# Dressing a Nanobody for an Acyl Carrier Protein

## The face the nanobody covers

The surface in question is a small patch where a helix meets a loop. One side is polar, with serine and threonine on the helix and an acidic residue close by. The other is greasy, with a phenylalanine, a methionine and an isoleucine beside a proline-rich loop. It belongs to an acyl carrier protein from Oscillospiraceae, and the binder laid over it is a nanobody.

The target's sequence: MVKEKIIEMLAEATDVEASTITLDTKFSDLGVDSLDMTEMCMDLEDEFGIEFTPSPEITTVGKLVEAVEKLTNED

The starting nanobody's sequence: QVQLVESGGGLVQPGRSLRLSCAASGYTISNKEVAWYRQAPGKQRELVASIHEGGSTRYADSVKGRFTISRDNGKNTVYLQMNSLKPEDTAVYYCNVFFSDYWGQGTQVTVSS

A model of the two together, with the target as the first chain:
Amino acid sequence: MVKEKIIEMLAEATDVEASTITLDTKFSDLGVDSLDMTEMCMDLEDEFGIEFTPSPEITTVGKLVEAVEKLTNED
Amino acid sequence: QVQLVESGGGLVQPGRSLRLSCAASGYTISNKEVAWYRQAPGKQRELVASIHEGGSTRYADSVKGRFTISRDNGKNTVYLQMNSLKPEDTAVYYCNVFFSDYWGQGTQVTVSS
């Protein structure tokens, strides 16, 4: 689902064990670069059929999950 | 001790130019997407421009052709060159690193005759 997909993508991008990534994890603590984040956002748009624009409140894994779920659920 | 410091704001007449700077310390922004936002009194904060680590830029329709975002990774700084300023550009301008809680305190730009 959305949470699991995002965690999987982050684990691949950062070489961090997926089991250590939680909804409270900050992207700034994972050290992801903007290329990785852009690719992940594009993949999420394709996977879930949404149009996603980053906003300044999306600072943790959980906030990204919320934003994506909101867009998918508004169908 | 991450700090983003905006500077370069001021009071200017319409049609003049300003250059804003966003200097980062304690944090490297060369591999991050950095954005300028602005918030005018009584309005919601809006994206003005952003620059990706690969150099791709994005602009709000209201500023296209007048504003240019750039970066100097050697100085860990992002700039916003604002030409042909209009009264509707009056706002507090903030820089932000996407997907972070890092914001500057803002710099006031006032365009008035």

Numbers run sequentially along each chain, so they differ from the usual antibody schemes. The target's Ser34 lies in the Asp-Ser-Leu motif, where acyl carrier proteins carry their phosphopantetheine arm.

In the starting model, the binder's CDR1 and CDR2 sit over the target's Ser34, while CDR3 covers Phe27, Met37 and the Pro54 to Ile58 loop. The structures and the verdicts on binding below are all computed predictions; nothing here has been measured.

## CDR3 and its neighbours in CDR1 and CDR2

Would Asn96 to Val with Ser100 to Tyr, both in CDR3, be considered an affinity-maturing change? No, the pair is predicted to erode affinity. Asn96 only grazes the target's Pro56, and Ser100 lightly touches Pro56, Ile58 and Thr59. With the replacements, the model finds no placement it trusts. Tyrosine is much larger than serine, so crowding is a plausible cause, though the two changes can't be separated.

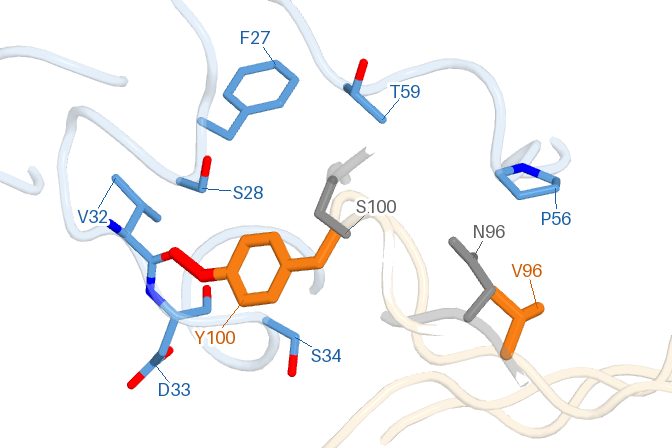
Ser100 to Tyr and Asn96 to Val in close-up, old side chains gray, new ones orange, and target residues including Ser28, Ser34, Pro56 and Thr59 blue. In every panel, a dashed line is a polar contact in that particular model; the text counts only contacts that most of the models share.

Is binding impaired by Glu33 to Ser in CDR1, Glu53 to Gly in CDR2, and Phe99 to Met plus Tyr102 to Ser in CDR3? Yes, the prediction is that it is impaired. Glu53 hydrogen-bonds with the target's Ser34, and Phe99 lies against Phe27, Met37, Pro54 and Ile58. Glu33 makes only light contact, and Tyr102 rests on Ser28. The variant has no dependable pose. Glycine has no side chain to bond with, which may contribute, but four changes arrive together.

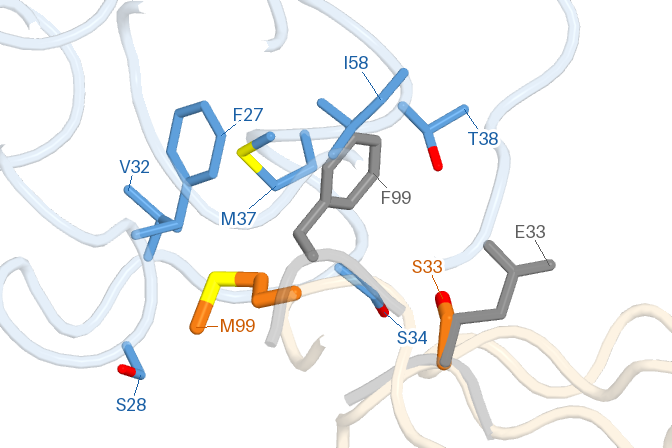
Phe99 to Met and Glu33 to Ser, with the variant laid onto the earlier design's pose, near the target's Phe27, Ser34, Met37 and Ile58.

Should I prioritize Thr28 to Asp, Lys32 to Tyr and Glu33 to Leu in CDR1, with Glu53 to Asp in CDR2, when choosing which binders to make? No, deprioritize it; binding is predicted to fall. Thr28 has no steady contact, Lys32 and Glu33 touch the target lightly, and Glu53 holds Ser34. None of the new side chains can be placed with confidence. The target is rich in acidic residues, so adding an aspartate while removing a lysine may work against attraction.

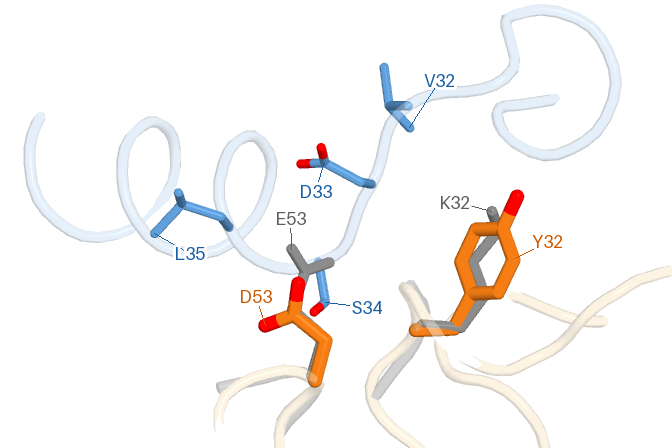
Lys32 to Tyr and Glu53 to Asp, with the variant laid onto the earlier design's pose, near the target's Val32, Asp33, Ser34 and Leu35.

## The greasy pocket and the lysine beside it

Would Phe99 to Tyr with Asp101 to Glu, both in CDR3, be considered an affinity-maturing change? Yes, it is predicted to mature affinity, by a plain margin. Tyr99 keeps the contacts with the target's Phe27, Met37 and Pro54, trades Ile58 for Pro56, and gains a backbone-to-backbone hydrogen bond with Pro56. Glu101 keeps Asp101's salt bridge to Lys26 and adds a hydrogen bond to Ser28. Glutamate carries the same charge on a longer side chain, which may help it serve both partners. Some framework contacts with Pro56 are lost, and neither change is isolated. Both are carried forward in the best design so far.

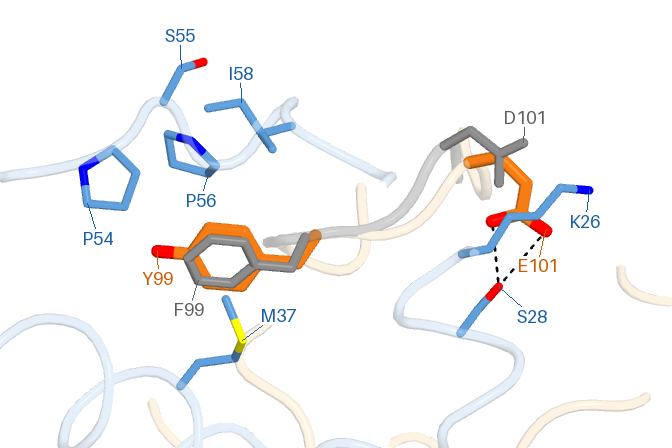
Phe99 to Tyr and Asp101 to Glu in close-up, with the target's Lys26, Ser28, Met37 and Pro56 among the residues drawn.

Is binding impaired by Glu33 to Tyr in CDR1 with Phe98 to Tyr in CDR3? No, it is predicted to be preserved, at about the same level. Tyr33 now rests on the target's Pro54, where Glu33 barely met Ser34. Tyr98 spreads over Pro54, Ser55 and Pro56, where Phe98 met only Pro56. Meanwhile the binder's Asn31 loses its contacts with Asp33 and Ser34, and His52 loses a bond to Ser34's backbone. The gains and losses may simply offset each other. The best design so far stays as it was.

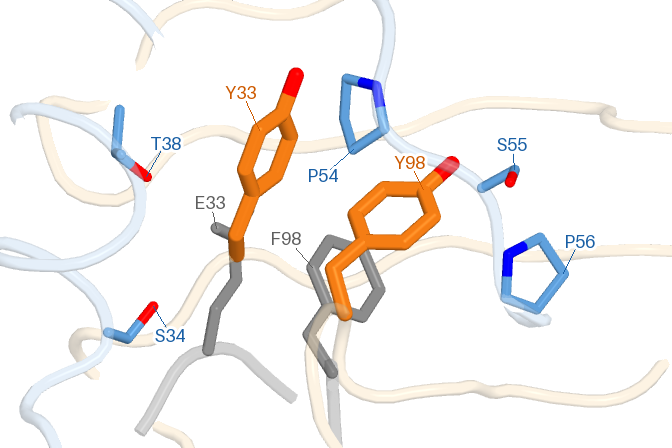
Phe98 to Tyr and Glu33 to Tyr in close-up, with the target's Ser34, Thr38, Pro54, Ser55 and Pro56.

Should I prioritize Tyr27 to Phe in CDR1, Glu53 to Met in CDR2, and Phe98 to Trp plus Tyr99 to Phe in CDR3? No, deprioritize it; predicted binding falls a long way. Glu53 hydrogen-bonds to the target's Ser34 and to the backbone of Ser34 and Leu35, while Tyr99 fills the greasy patch. Tyr27 and Phe98 contribute less. The variant gives no reliable pose. Methionine cannot replace glutamate's charged hydrogen-bonding group, a likely part of the problem, though the others may share in it.

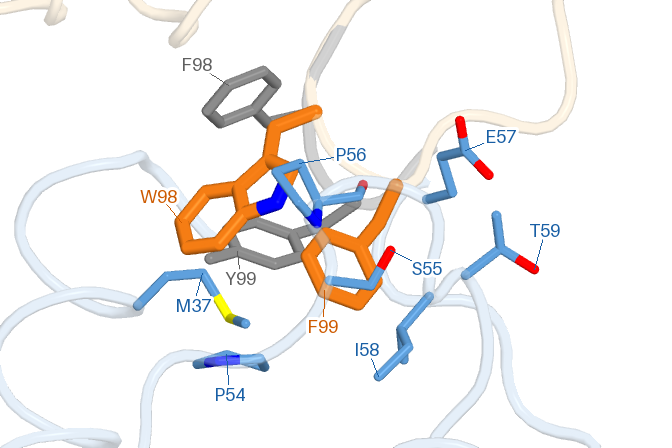
Tyr99 to Phe and Phe98 to Trp, with the variant laid onto the earlier design's pose, near the target's Met37, Pro54, Pro56 and Ile58.

## The proline loop and the serine corner

Would Glu33 to Tyr in CDR1, His52 to Gln in CDR2, and Phe98 to Tyr plus Ser100 to Thr in CDR3 be considered an affinity-maturing change? Yes, it is predicted to mature affinity, and by a large margin. Tyr33 rests on the target's Pro54 and makes a backbone hydrogen bond to Ser34; Tyr98 covers Pro54, Ser55 and Pro56. Gln52 gives up His52's contacts with Ser34 and Leu35, and Thr100 still only grazes the loop. The whole pose shifts, bringing the binder's Lys32 onto Ser34 and Arg45 onto Pro56, and taking Glu53 away from the like-charged Asp33. That relief of repulsion may help. The two tyrosines alone left predicted binding level, so the gain seems to need at least one of the other changes, but which one is unresolved. All four are carried forward.

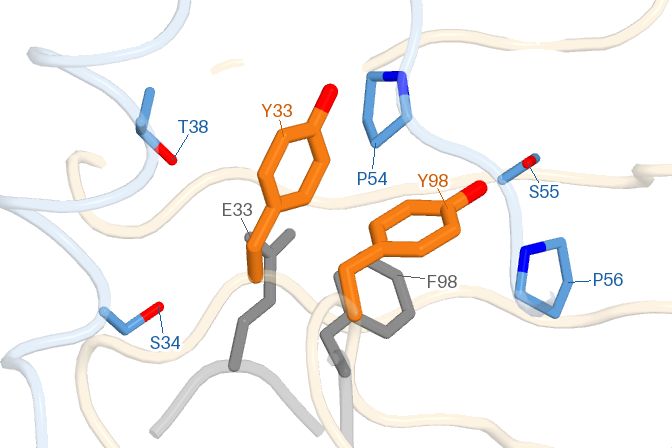
Phe98 to Tyr and Glu33 to Tyr in close-up, with the target's Ser34, Thr38, Pro54, Ser55 and Pro56.

Is binding impaired by Tyr98 to Trp with Tyr99 to Phe, neighbours in CDR3? Yes, severely, according to the prediction. Tyr98 lies along the target's Pro54, Ser55 and Pro56, and Tyr99 meets Phe27, Met37, Cys41 and Pro54. Neither new residue settles into a trustworthy position. Both replacements stay aromatic but lose tyrosine's hydroxyl, so polarity may matter here as well as the ring.

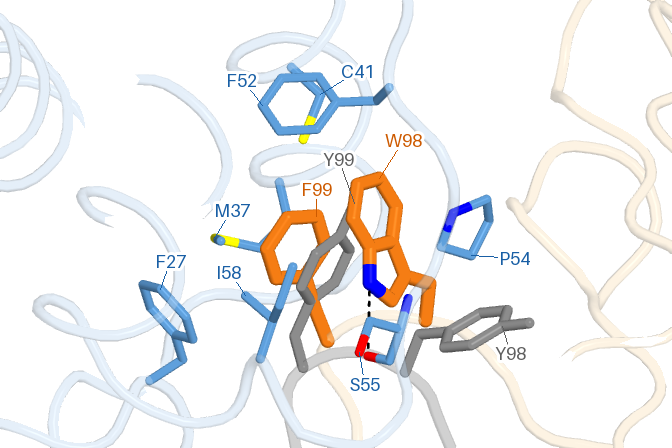
Tyr99 to Phe and Tyr98 to Trp in close-up, with the target's Phe27, Met37, Cys41 and Pro54 among the residues drawn.

Should I prioritize Glu53 to Asp in CDR2 with Tyr98 to Phe, Tyr99 to Leu and Thr100 to Ser in CDR3? No, deprioritize it; predicted binding drops sharply. Glu53 hydrogen-bonds to the target's Ser34 and Thr38, the two tyrosines cover the prolines and the greasy patch, and Thr100 adds little. After the changes no pose is convincing. Leucine is greasy but has no aromatic ring, one plausible weakness among four simultaneous changes.

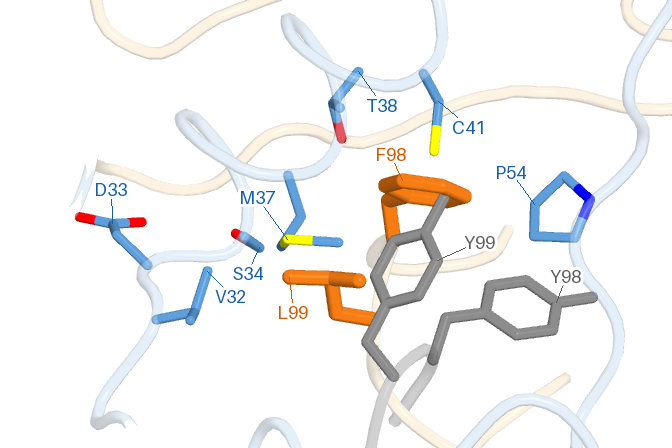
Tyr99 to Leu and Tyr98 to Phe in close-up, with the target's Ser34, Met37, Cys41 and Pro54 among the residues drawn.

Would Asn31 to Tyr in CDR1, Glu53 to Thr in CDR2, and Tyr98 to Ser plus Tyr102 to Thr in CDR3 be considered an affinity-maturing change? No, it is predicted to erode affinity heavily. Asn31 and Tyr102 make only light contact, with the target's Ser34 and Ser28 respectively, while Glu53 and Tyr98 are well engaged. The variant's interface cannot be modelled with confidence. Serine is probably too small to cover the prolines as Tyr98 does, though its share of the loss is unknown.

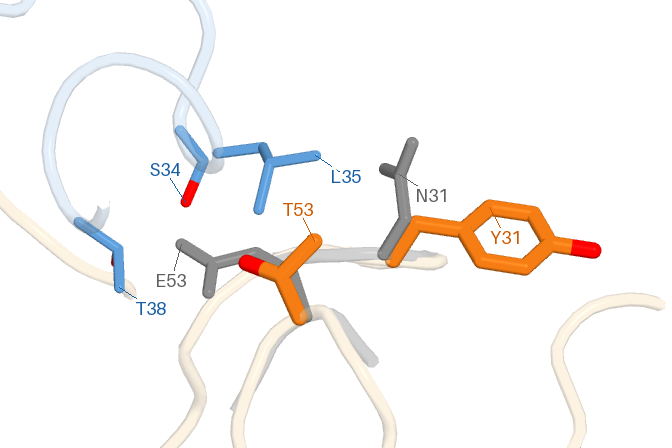
Glu53 to Thr and Asn31 to Tyr, with the variant laid onto the earlier design's pose, near the target's Ser34, Leu35 and Thr38.

## The polar edge under CDR1 and CDR2

Is binding impaired by Lys32 to Gln in CDR1 with Glu53 to Asp in CDR2? Yes, it is predicted to be impaired, plainly but not drastically. Here the pose can be read. Gln32 touches the target's Asp33 and Ser34 and hydrogen-bonds to Ser34's backbone, more than Lys32 managed. Asp53, however, keeps only Leu35 and loses the hydrogen bonds to Ser34 and Thr38. Aspartate is shorter than glutamate and may not reach them.

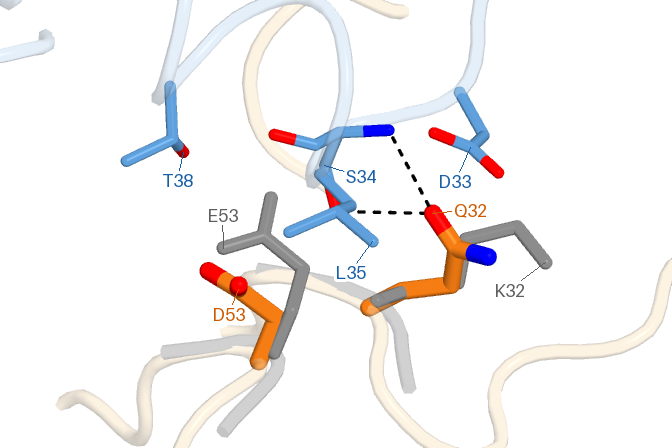
Glu53 to Asp and Lys32 to Gln in close-up, with the target's Asp33, Ser34, Leu35 and Thr38.

Should I prioritize Lys32 to Phe in CDR1, Glu53 to Arg in CDR2, and Tyr98 to Arg plus Tyr102 to Leu in CDR3? No, deprioritize it; binding is predicted to fall far. Lys32 rests on the target's Ser34, Glu53 bonds to Ser34 and Thr38, Tyr98 covers the prolines, and Tyr102 barely meets Ser28. No replacement has a dependable position. Arginine at 98 swaps a ring for a charged chain, a doubtful match for prolines, but the combination hides its individual effect.

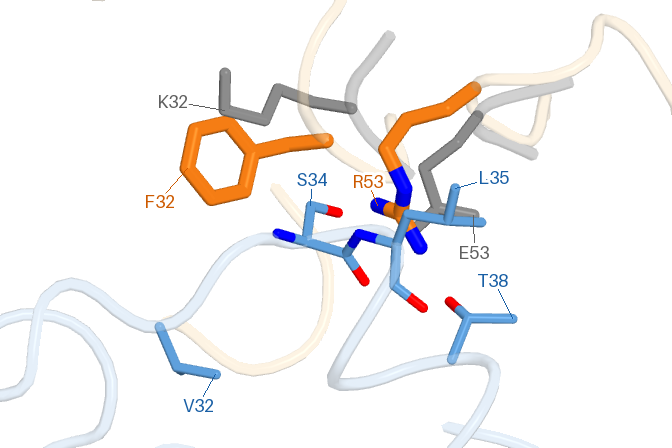
Glu53 to Arg and Lys32 to Phe, with the variant laid onto the earlier design's pose, near the target's Val32, Ser34, Leu35 and Thr38.

Would Tyr98 to Met with Thr100 to Val, both in CDR3, be considered an affinity-maturing change? No, the prediction is a large erosion of affinity. Tyr98 spans the target's Pro54, Ser55 and Pro56; Thr100 only brushes Pro56 and Thr59. The new pair leaves the model without a firm pose. Methionine is greasy but neither aromatic nor hydroxyl-bearing, and since Thr100 contributes so little contact, position 98 is the likelier source of trouble.

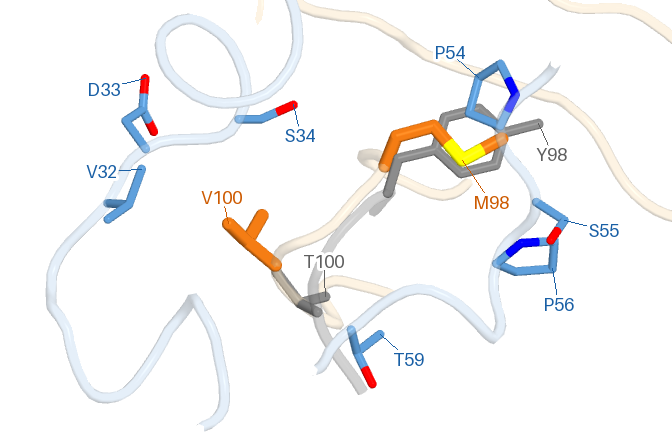
Tyr98 to Met and Thr100 to Val in close-up, with the target's Pro54, Ser55, Pro56 and Thr59 among the residues drawn.

Is binding impaired by Thr28 to Asp with Lys32 to Gln, both in CDR1? Yes, a plain loss is predicted. Asp28, like Thr28, has no steady contact. Gln32 gains hydrogen bonds to the target's Asp33 and Ser34 and to the backbone of Ser34 and Leu35. Yet Glu53 loses its contacts with Ser34, and the binder's Arg45 leaves Pro56. The contact changes point both ways and don't settle the matter. Charge may: the pair removes a positive group and adds a negative one facing an acidic protein.

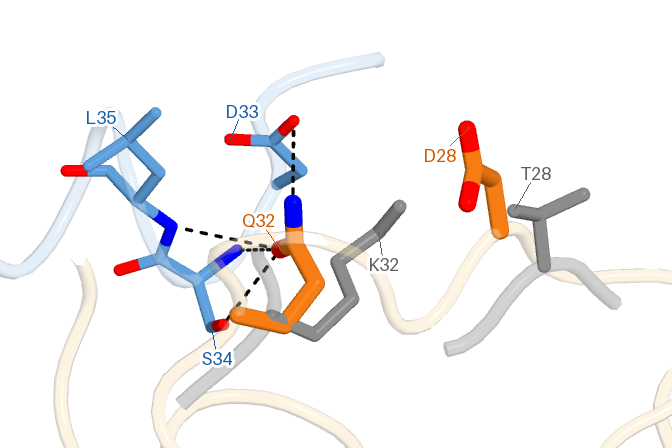
Lys32 to Gln and Thr28 to Asp in close-up, with the target's Asp33, Ser34 and Leu35.

## The pocket under CDR3

Should I prioritize Tyr33 to Lys in CDR1, Glu53 to Asp in CDR2, and Tyr99 to Asp plus Tyr102 to Val in CDR3? No, deprioritize it; predicted binding falls steeply. Tyr33 rests on the target's Pro54, Glu53 holds Ser34 and Thr38, Tyr99 sits among Phe27, Met37, Cys41 and Pro54, and Tyr102 is marginal. The altered interface has no credible pose. A charged aspartate is poorly suited to greasy surroundings, which may weigh heavily here.

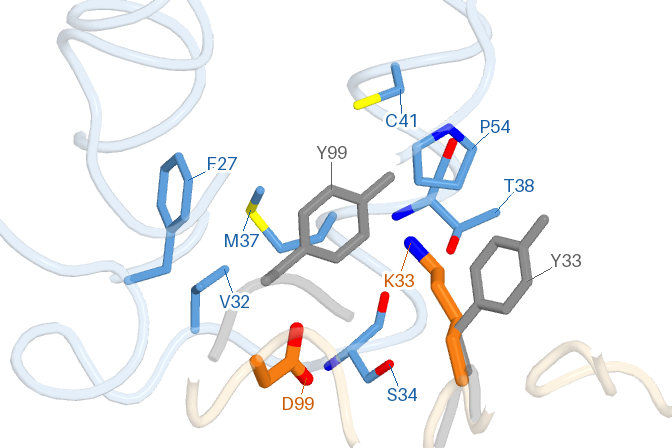
Tyr99 to Asp and Tyr33 to Lys, with the variant laid onto the earlier design's pose, near the target's Phe27, Ser34, Met37 and Pro54.

Would Asn96 to Ser with Tyr99 to Ser, both in CDR3, be considered an affinity-maturing change? No, it is predicted to erode affinity severely. Asn96 just grazes the target's Pro56, whereas Tyr99 is surrounded by Phe27, Met37, Cys41 and Pro54. Neither serine can be placed with confidence. A small polar side chain probably leaves much of that greasy patch uncovered.

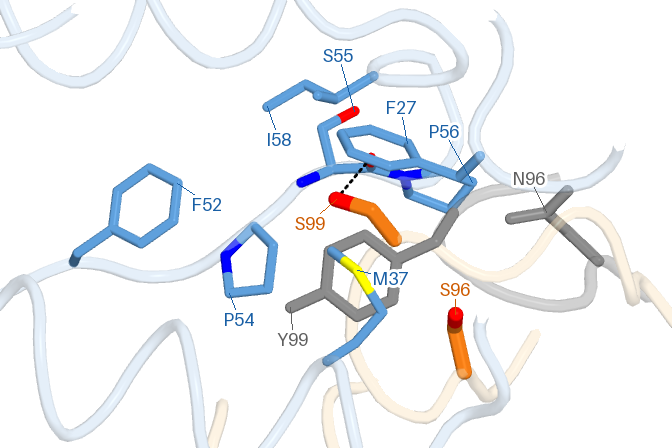
Tyr99 to Ser and Asn96 to Ser in close-up, with the target's Phe27, Met37, Pro54 and Ile58 among the residues drawn.

Is binding impaired by Asn96 to Gly with Tyr99 to Gln, again in CDR3? Yes, strongly so in the prediction. The starting contacts are the same: a slight touch on the target's Pro56 from Asn96, and broad greasy contact from Tyr99. The replacements yield no trusted pose. Glutamine is larger than serine but still polar and without a ring, so size alone may not be enough.

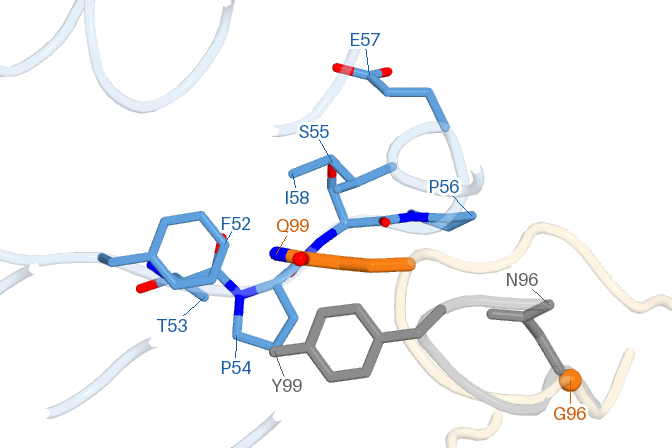
Tyr99 to Gln and Asn96 to Gly, with the variant laid onto the earlier design's pose, near the target's Phe52, Pro54, Pro56 and Ile58.

Should I prioritize Asn31 to Gly in CDR1 with Tyr98 to Leu, Tyr99 to Val and Tyr102 to Phe in CDR3? No, deprioritize it; a large fall in binding is predicted. Tyr98 and Tyr99 together cover the target's proline loop and greasy patch, while Asn31 and Tyr102 touch it lightly. No firm pose emerges. Leucine and valine are greasy but lack rings, so losing both aromatic contacts at once is a reasonable suspect.

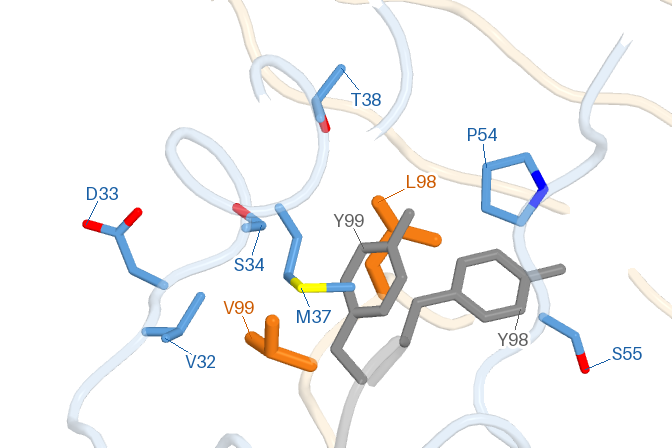
Tyr99 to Val and Tyr98 to Leu in close-up, with the target's Ser34, Met37, Pro54 and Ser55 among the residues drawn.

Would Lys32 to Tyr in CDR1 with Tyr98 to Phe, Tyr99 to Leu and Glu101 to Asp in CDR3 be considered an affinity-maturing change? No, affinity is predicted to erode badly. Lys32 rests on the target's Ser34, Glu101 hydrogen-bonds to Ser28, and the two tyrosines cover the prolines and the greasy patch. The new side chains have no reliable placement. Removing the lysine's positive charge beside an acidic target may add to the loss of tyrosine contacts, but the shares can't be divided.

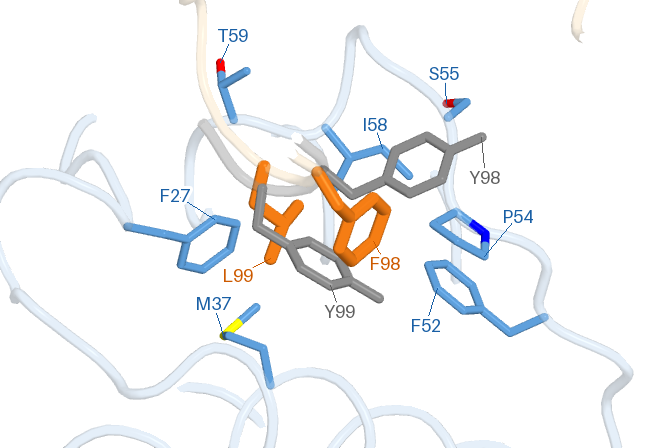
Tyr99 to Leu and Tyr98 to Phe, with the variant laid onto the earlier design's pose, near the target's Phe27, Met37, Pro54 and Ile58.

## The assembled interface

The overall best is the variant that brought in Tyr33, Gln52, Tyr98 and Thr100 on top of Tyr99 and Glu101. It is predicted to bind far better than the starting nanobody, with moderate confidence in its modelled interface.

The final sequence: QVQLVESGGGLVQPGRSLRLSCAASGYTISNKYVAWYRQAPGKQRELVASIQEGGSTRYADSVKGRFTISRDNGKNTVYLQMNSLKPEDTAVYYCNVYYTEYWGQGTQVTVSS

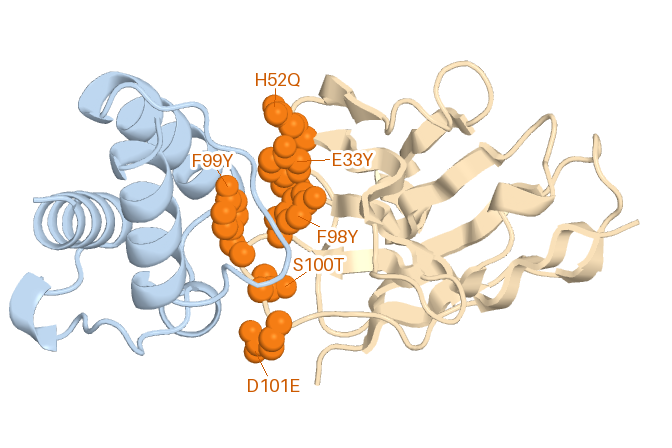
The whole final complex, target pale blue and binder pale orange, with the side chains that differ from the start as orange spheres.

## What this target wants from a binder

The predictions favor tyrosines over the greasy side. Tyr99 fills the patch formed by the target's Phe27, Met37, Cys41 and Pro54, and Tyr98 covers Pro54 to Pro56. Every departure from these tyrosines in the improved designs came out far worse, whether small, charged, greasy without a ring, or aromatic without the hydroxyl. All came with other changes, so the preference is strong but not isolated. Tyr33 adds contact with Pro54, though together with Tyr98 it was not enough by itself.

On the polar side, the predictions favor glutamate at 53, bonding to Ser34 and Thr38. Aspartate, glycine, methionine, threonine and arginine there all appeared in losing combinations. Lysine is the safer choice at 32: each neutral substitute coincided with a loss, even when glutamine made more contacts. Glutamate at 101 suits Ser28 and, in an earlier pose, Lys26, though its benefit was never separated from that of Tyr99.

What to avoid, then, is a small, charged or ringless side chain over the greasy patch and prolines, a shortened or uncharged one at 53, and extra negative charge in CDR1. Positions 96, 100 and 102 touch the target only lightly in the final model, yet changes there never appeared in a winning variant except Ser100 to Thr, so they offer little reason for bold substitutions.